# Reading a minibinder interface on a metal-dependent transcriptional regulator

The surface covered here belongs to a metal-dependent transcriptional regulator from Micrococcaceae. It consists mostly of loops, with exposed aromatic rings lying among acidic side chains. The binder is a 73-residue minibinder.

Target sequence: MTTSEEDYLKALYALSEWDSHPIGTGELADQLGLSPASVTAMVRKLAAKHLVDFVPRGAISLSQSGRAAALNVVRRHRLLETFLSRELGYGWDEVHDEAERLEHTVSERFINALDERLGFPRSDPHGDAIPDAHGEHRPNQATRLDHF

Starting binder: GHPMSFNAFYRAVKAGRDTSGITPAQIQVNPAAVARHPRDKLAATRLAIRRVRSRELKRALRRFRAYILRLLQ

Computed backbone of the complex, before any changes:
């Protein structure tokens, strides 16, 4: 799976993380900062690989295998952020960009070693849930901004 | 509009993306993460207040800022 494919799957997961729903191609394009044409082409490629499904009105959802792949990328990202923050002294606002540079290249062995070293953390420095090694989503407590 | 994390919202603000369609009800905050990193969350909230144009978002963010300041005493 390419870096670009992983970015698409991660974006699809992020857009539906709190409220499972099919994602429009325009919504995905906005999230990724890409043209609608580029997004349509990649989505067709992902569908041919059985990583996404088309639903009525041209919307997109992650397949079971696509969701597993997406959660794997999300886990790598959020574990890297946690490691950078706790062990390497990165600021809260600095961890995202570094994790983005690393998440596509690190091995599963490396990530599993990080997970263990960090004590199997349940959330990252931003409070987002870290999927476990089995790809299970671990719910986070959340409060709407307008309830503070 | 669909729910989004505070971090995703903050990333959009930092990137200069249009937030005019985002409502406070959409933004999901993990209170445990606020308690763990209150100064960082305060700084992020202050930046968001400066950059968003929506009166509704500004009002909610100011209330959230007050909440964080109470945690810091």
């Amino acid at each position: 799976m390419t870096t670009s494919e992983e970015d698409y799957l991660k974006a699809l997961y992020a857009l539906s993380e709190w409220d499972s729903h099919p994602i429009g191609t325009g919504e995905l394009a906005d999230q990724l900062g890409l043209s609608p044409a580029s997004v349509t082409a990649m989505v067709r490629k992902l569908a041919a690989k059985h990583l996404v499904d088309f639903v009525p009105r041209g919307a997109i959802s992650l397949s079971q295998s696509g969701r597993a792949a997406a959660l794997n990328v999300v886990r790598r990202h959020r574990l890297l952020e946690t490691f950078l923050s706790r062990e390497l002294g990165y600021g809260w606002d600095e961890v995202h960009d570094e994790a983005e540079r690393l998440e596509h290249t690190v091995s599963e062995r490396f990530i599993n070693a990080l997970d263990e070293r960090l004590g199997f953390p349940r959330s990252d420095p931003h409070g987002d849930a870290i999927p476990d090694a089995h790809g299970e989503h671990r719910p986070n407590q959340a409060t709407r901004l307008d309830h503070f | 509009g669909h729910p989004m994390s505070f971090n995703a919202f903050y990333r959009a603000v930092k990137a200069g993306r249009d937030t005019s369609g985002i409502t406070p009800a959409q933004i999901q905050v993990n209170p445990a993460a606020v308690a763990r990193h209150p100064r960082d969350k305060l700084a992020a909230t202050r930046l968001a207040i400066r950059r968003v144009r929506s009166r509704e978002l500004k009002r909610a963010l100011r209330r959230f800022r007050a909440y964080i300041l109470r945690l810091l005493q």

At the outset, the binder's N-terminal loop lies against target W18, D19 and H21. Its first and third helices meet the region around target W92, D93, H96 and H126, while a loop and its fourth helix cover target T143 to F148.

All structures and changes in binding described here are computed, not measured. Each variant is built on the baseline, the best design so far, and compared with it.

## P3V and Y67M

Binder P3, in the N-terminal loop, rests on target W18 and D19, and Y67, in helix 4, rests on target F148. The variant seems, in the prediction, to bind less strongly than the baseline. Both replacements keep those partners and V3 adds a backbone hydrogen bond to D19, but binder H37 loses target W92. Losing proline's rigidity or tyrosine's ring could be responsible.

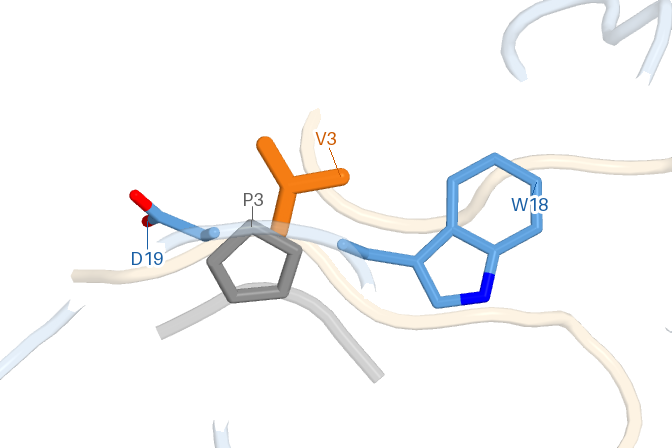
P3V beside target W18 and D19, with the old side chain gray, the new one orange and target residues blue. In every panel, a dashed line is a polar contact in that particular model; the discussion ignores those that don't recur across predictions.

## A44V

Binder A44, in helix 3, touches target W92. The substitution is predicted to leave binding about unchanged. Valine meets the same ring and finds no new partner, so the extra bulk appears tolerated but unrewarded. Alanine stays.

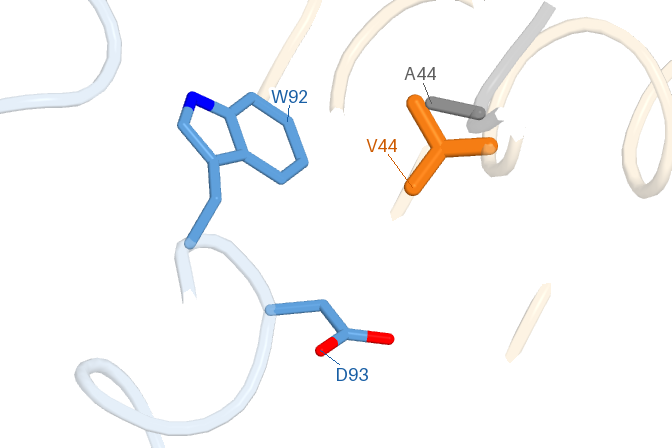
A44V with target W92 and D93.

## P24V and Q28S

In the binder's central loop, P24 contacts target D146 and Q28 contacts target W18. The variant's predicted affinity trails the baseline's by a wide margin. Both contacts persist, but binder P3, K14 and H37 lose packing against target W18, D93 and W92, respectively. Such scattered losses suggest a shifted binder, though neither substitution can be singled out.

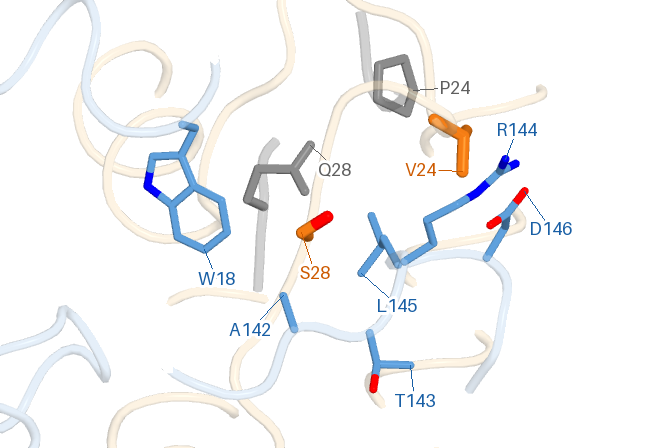
P24V and Q28S with target W18 and A142 to D146.

## M4Q

Binder M4, in the N-terminal loop, only grazes target W18. Glutamine renders the binder more potent in the prediction. It is just as peripheral as methionine, so the contacts do not explain the gain. M4Q enters the baseline.

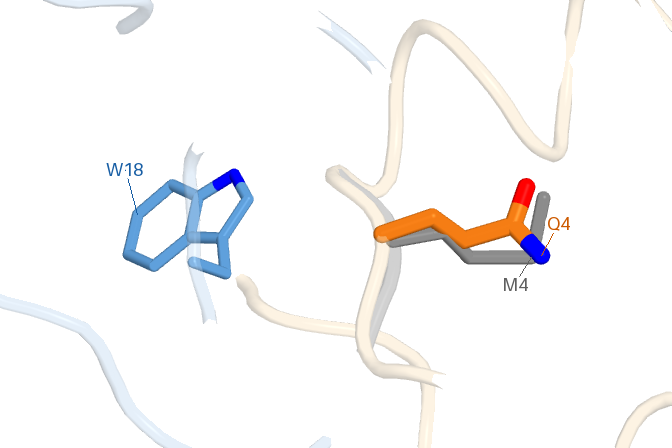
M4Q near target W18.

## R11K

Binder R11, in helix 1, lies against target H96 and hydrogen-bonds to it. With lysine, the binder is expected to grip worse. K11 keeps the charge but hardly reaches H96, which suggests that arginine's length and flat guanidinium group are what count.

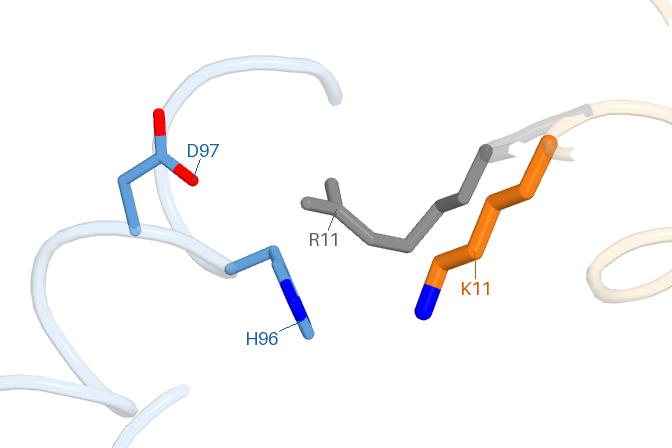
R11K with target H96 and D97.

## S5F

Binder S5, in the N-terminal loop, sits against target W18. The phenylalanine variant is modelled as a far looser binder. The ring touches target E17 and W18, while binder Y10 loses its hydrogen bond to target D93. A bulky group here may displace the neighbouring helix.

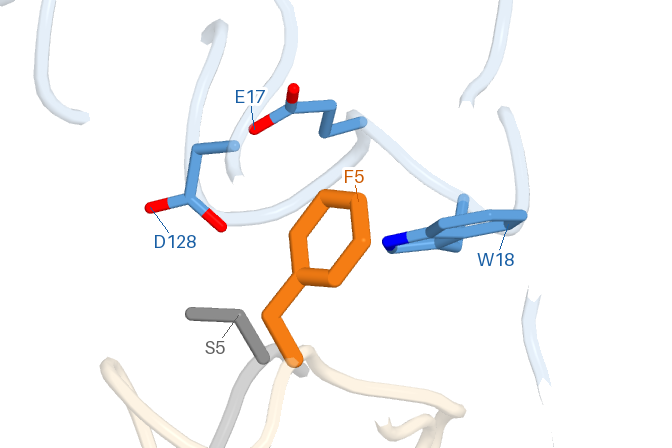
S5F with target E17, W18 and D128.

## N7Y

Binder N7, in helix 1, packs against target H126 and hydrogen-bonds to it and to D128. The tyrosine variant is predicted to bind more strongly than the baseline. It gives up those hydrogen bonds but touches three target rings: W92, H96 and H126. Broad aromatic packing probably outweighs the lost polar contacts. N7Y is carried forward.

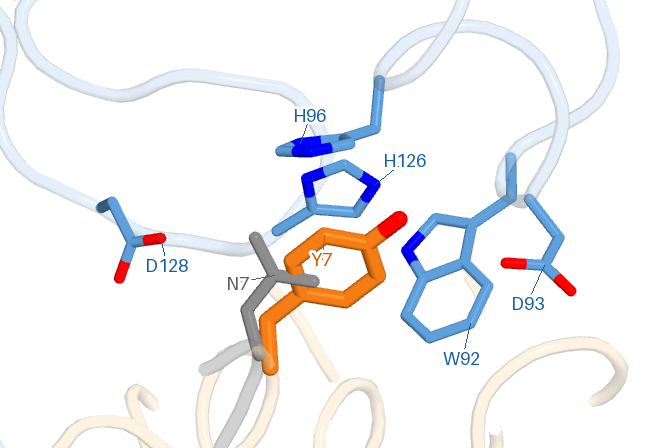
N7Y among target W92, D93, H96, H126 and D128.

## H37W and D40V

Binder H37, in a loop, spans target W92 and P125, and D40, in helix 3, also touches W92. Together the substitutions are predicted to make a much poorer binder. V40 retains W92, but W37 keeps only P125, and binder R36 comes close to target R86. Poor fit of the larger ring and repulsion between the arginines are both plausible causes.

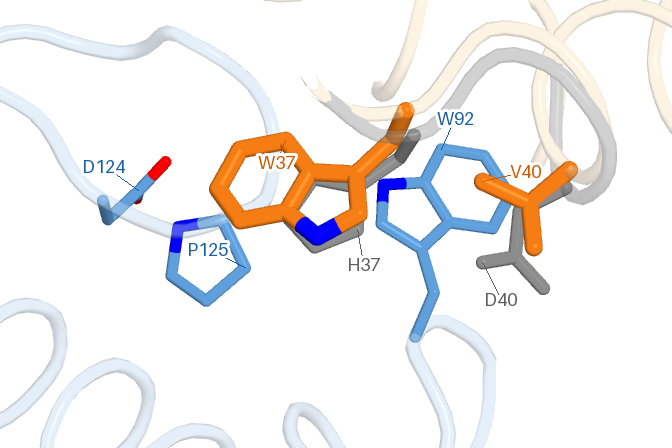
H37W and D40V with target W92, D124 and P125.

## L61F

Binder L61, in helix 4, contacts target L145. The computed affinity with phenylalanine roughly equals the baseline's. F61 covers the same leucine, and new contacts elsewhere, including a hydrogen bond from binder K41 to the backbone of target H126, bring no net gain. Either hydrophobic side chain seems adequate, and leucine stays.

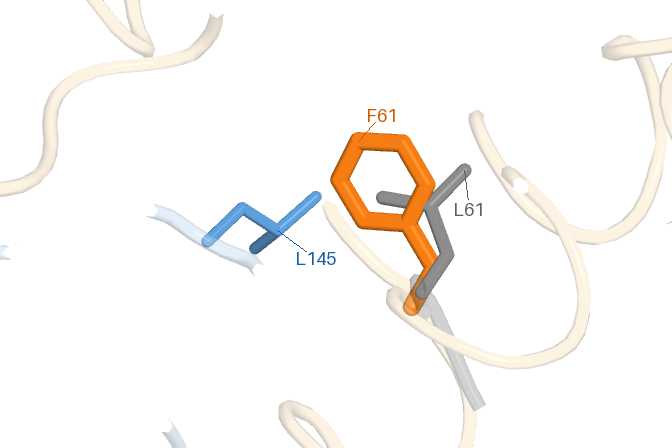
L61F against target L145.

## Y7F

Binder Y7 lies against target W92, H96 and H126. Removing its hydroxyl lowers predicted potency. F7 touches the same three rings, so packing alone does not explain the difference. The hydroxyl may suit the polar surroundings, which include target D93.

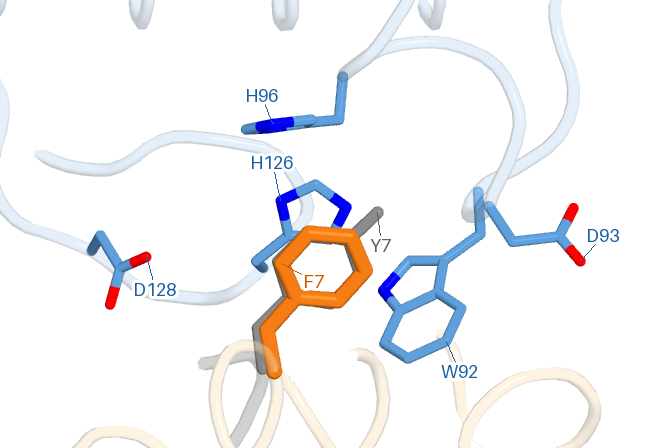
Y7F among target W92, D93, H96, H126 and D128.

## V29I and K41F

Binder V29, in the central loop, makes a backbone hydrogen bond with target T143 and contacts L145 and F148. Binder K41, in helix 3, touches target W92. With both substitutions, the binder is expected to grip better. I29 preserves valine's contacts, while F41 reaches target H126 as well as W92. Fuller hydrophobic packing is a likely reason, but the credit cannot be divided. Both join the baseline.

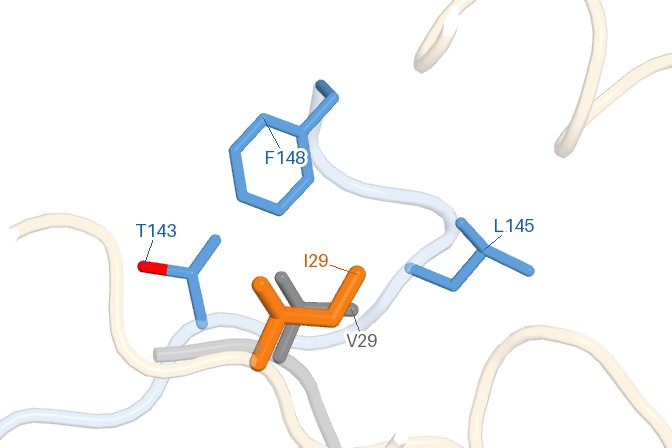
V29I with target T143, L145 and F148.

## R11I and K14E

On helix 1, binder R11 hydrogen-bonds to target H96, and K14 forms a salt bridge with target D93. The double variant is modelled as a looser binder. Neither new residue holds a steady contact, and the hydrogen bonds that binder Y7 and Y10 make to D93 in this baseline disappear. Isoleucine cannot replace arginine's hydrogen bond, and glutamate is probably repelled by the aspartate.

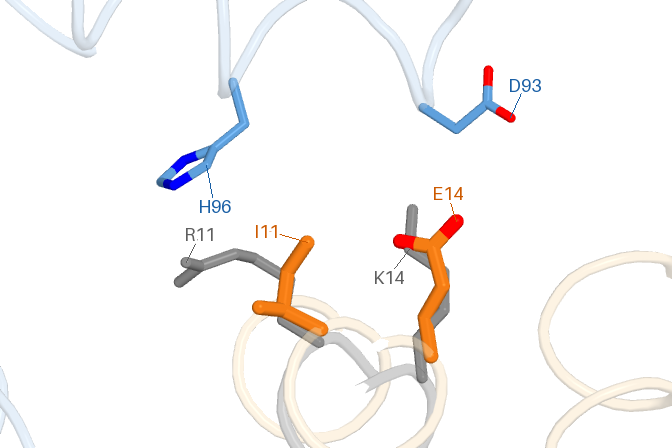
R11I and K14E with target D93 and H96.

## Q28G

Binder Q28, in the central loop, leans on target W18. The glycine variant is predicted to bind less strongly. G28 only brushes target W18, A142 and T143. Removing the side chain probably sacrifices useful packing and may loosen the loop.

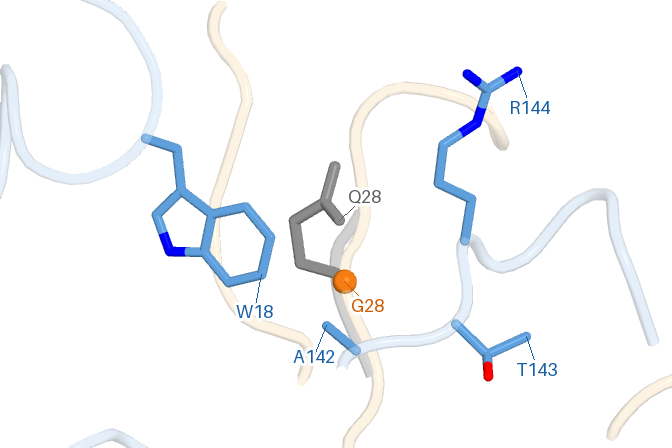
Q28G with target W18, A142, T143 and R144.

## Q28L and R63K

Binder Q28 contacts target W18, whereas R63, in helix 4, just skims target D146 and F148. The pair leaves predicted binding about the same. L28 packs against target W18 and R144, and K63 has no lasting contact. Unless the effects cancel, position 28 seems to need bulk more than an amide. Neither substitution is kept.

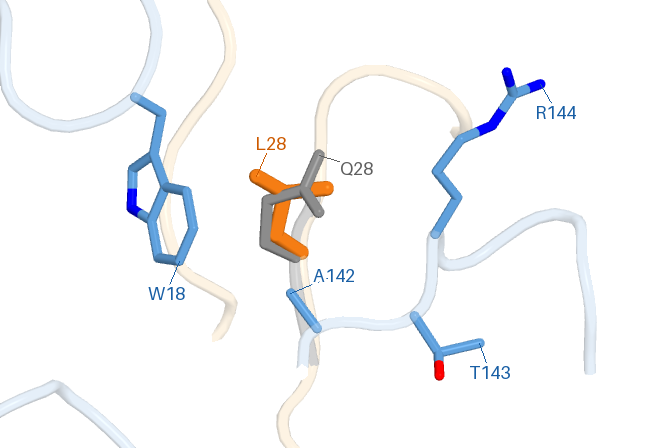
Q28L with target W18, A142, T143 and R144.

## H37F

Binder H37 bridges target W92 and P125 from its loop. The predicted affinity with phenylalanine about matches the baseline's. F37 keeps both partners, unlike W37 earlier, suggesting that a single ring fits whether polar or not. Histidine stays.

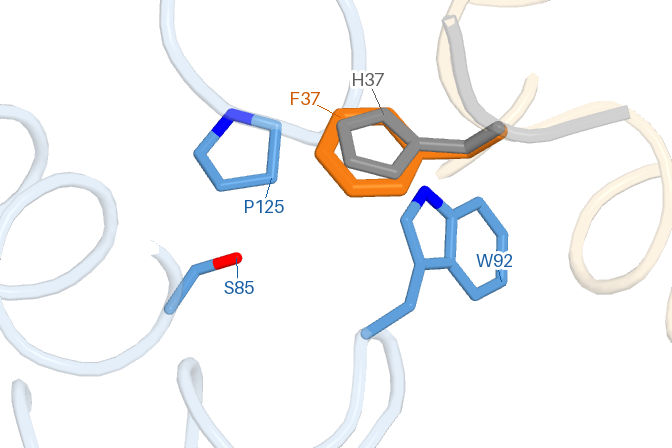
H37F with target S85, W92 and P125.

## Y10F

Binder Y10, in helix 1, packs against target W92 and D93 and hydrogen-bonds to D93. Phenylalanine makes the binder neither more nor less potent in the prediction. F10 retains only W92, and binder Y7 also loses its hydrogen bond to D93. These bonds may gain little over hydrogen bonds to water, which cautions against crediting that bond for tyrosine's advantage at position 7. Y10 stays.

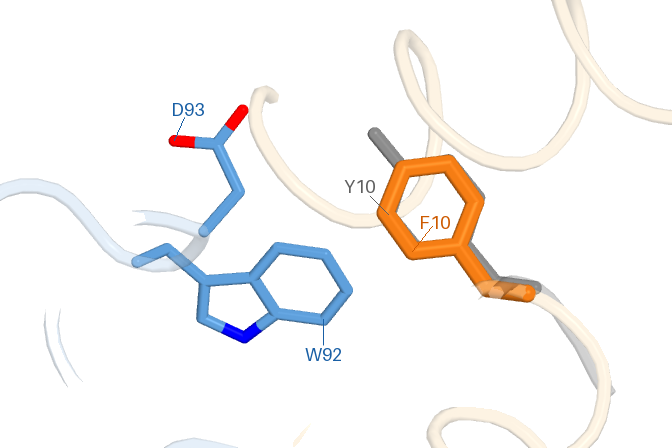
Y10F with target W92 and D93.

## The resulting design

The best design carries M4Q, N7Y, V29I and K41F. It is predicted to bind far better than the starting binder, and its modelled interface is confident.

Final binder: GHPQSFYAFYRAVKAGRDTSGITPAQIQINPAAVARHPRDFLAATRLAIRRVRSRELKRALRRFRAYILRLLQ

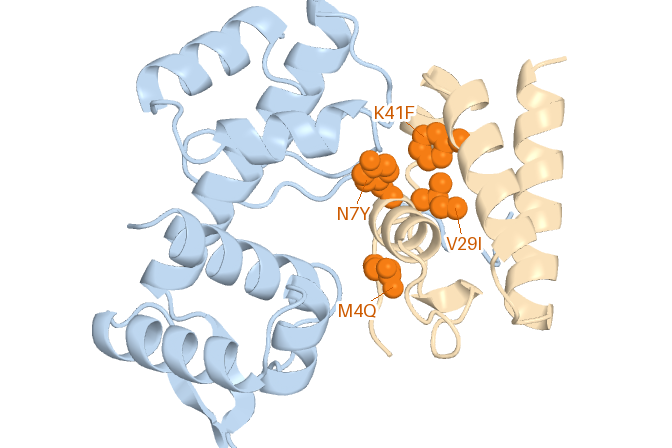
The whole final complex, with the target pale blue, the binder pale orange and side chains that differ from the start as orange spheres.

## What this target wants from a binder

The predictions favor aromatic packing around target W92, H96 and H126. Binder position 7 does best with tyrosine, while positions 10 and 37 each accept phenylalanine in place of their original ring. Phenylalanine at 41 is favored together with isoleucine at 29. Beside this cluster, the models favor arginine at 11 for target H96 and retain lysine at 14 for target D93.

Target L145 and F148 form a second, hydrophobic patch, covered by binder I27, I29, A60, L61, F64 and Y67. Backbone hydrogen bonds from binder positions 24, 27 and 29 hold the loop alongside it. Near target W18, the predictions favor a substantial side chain at 28, serine over phenylalanine at 5, and glutamine over methionine at 4.

They disfavor lysine at 11, glycine at 28 and loss of the hydroxyl at 7. The pairs R11I with K14E, H37W with D40V, P3V with Y67M, and P24V with Q28S are also best avoided, although their members are not tested separately.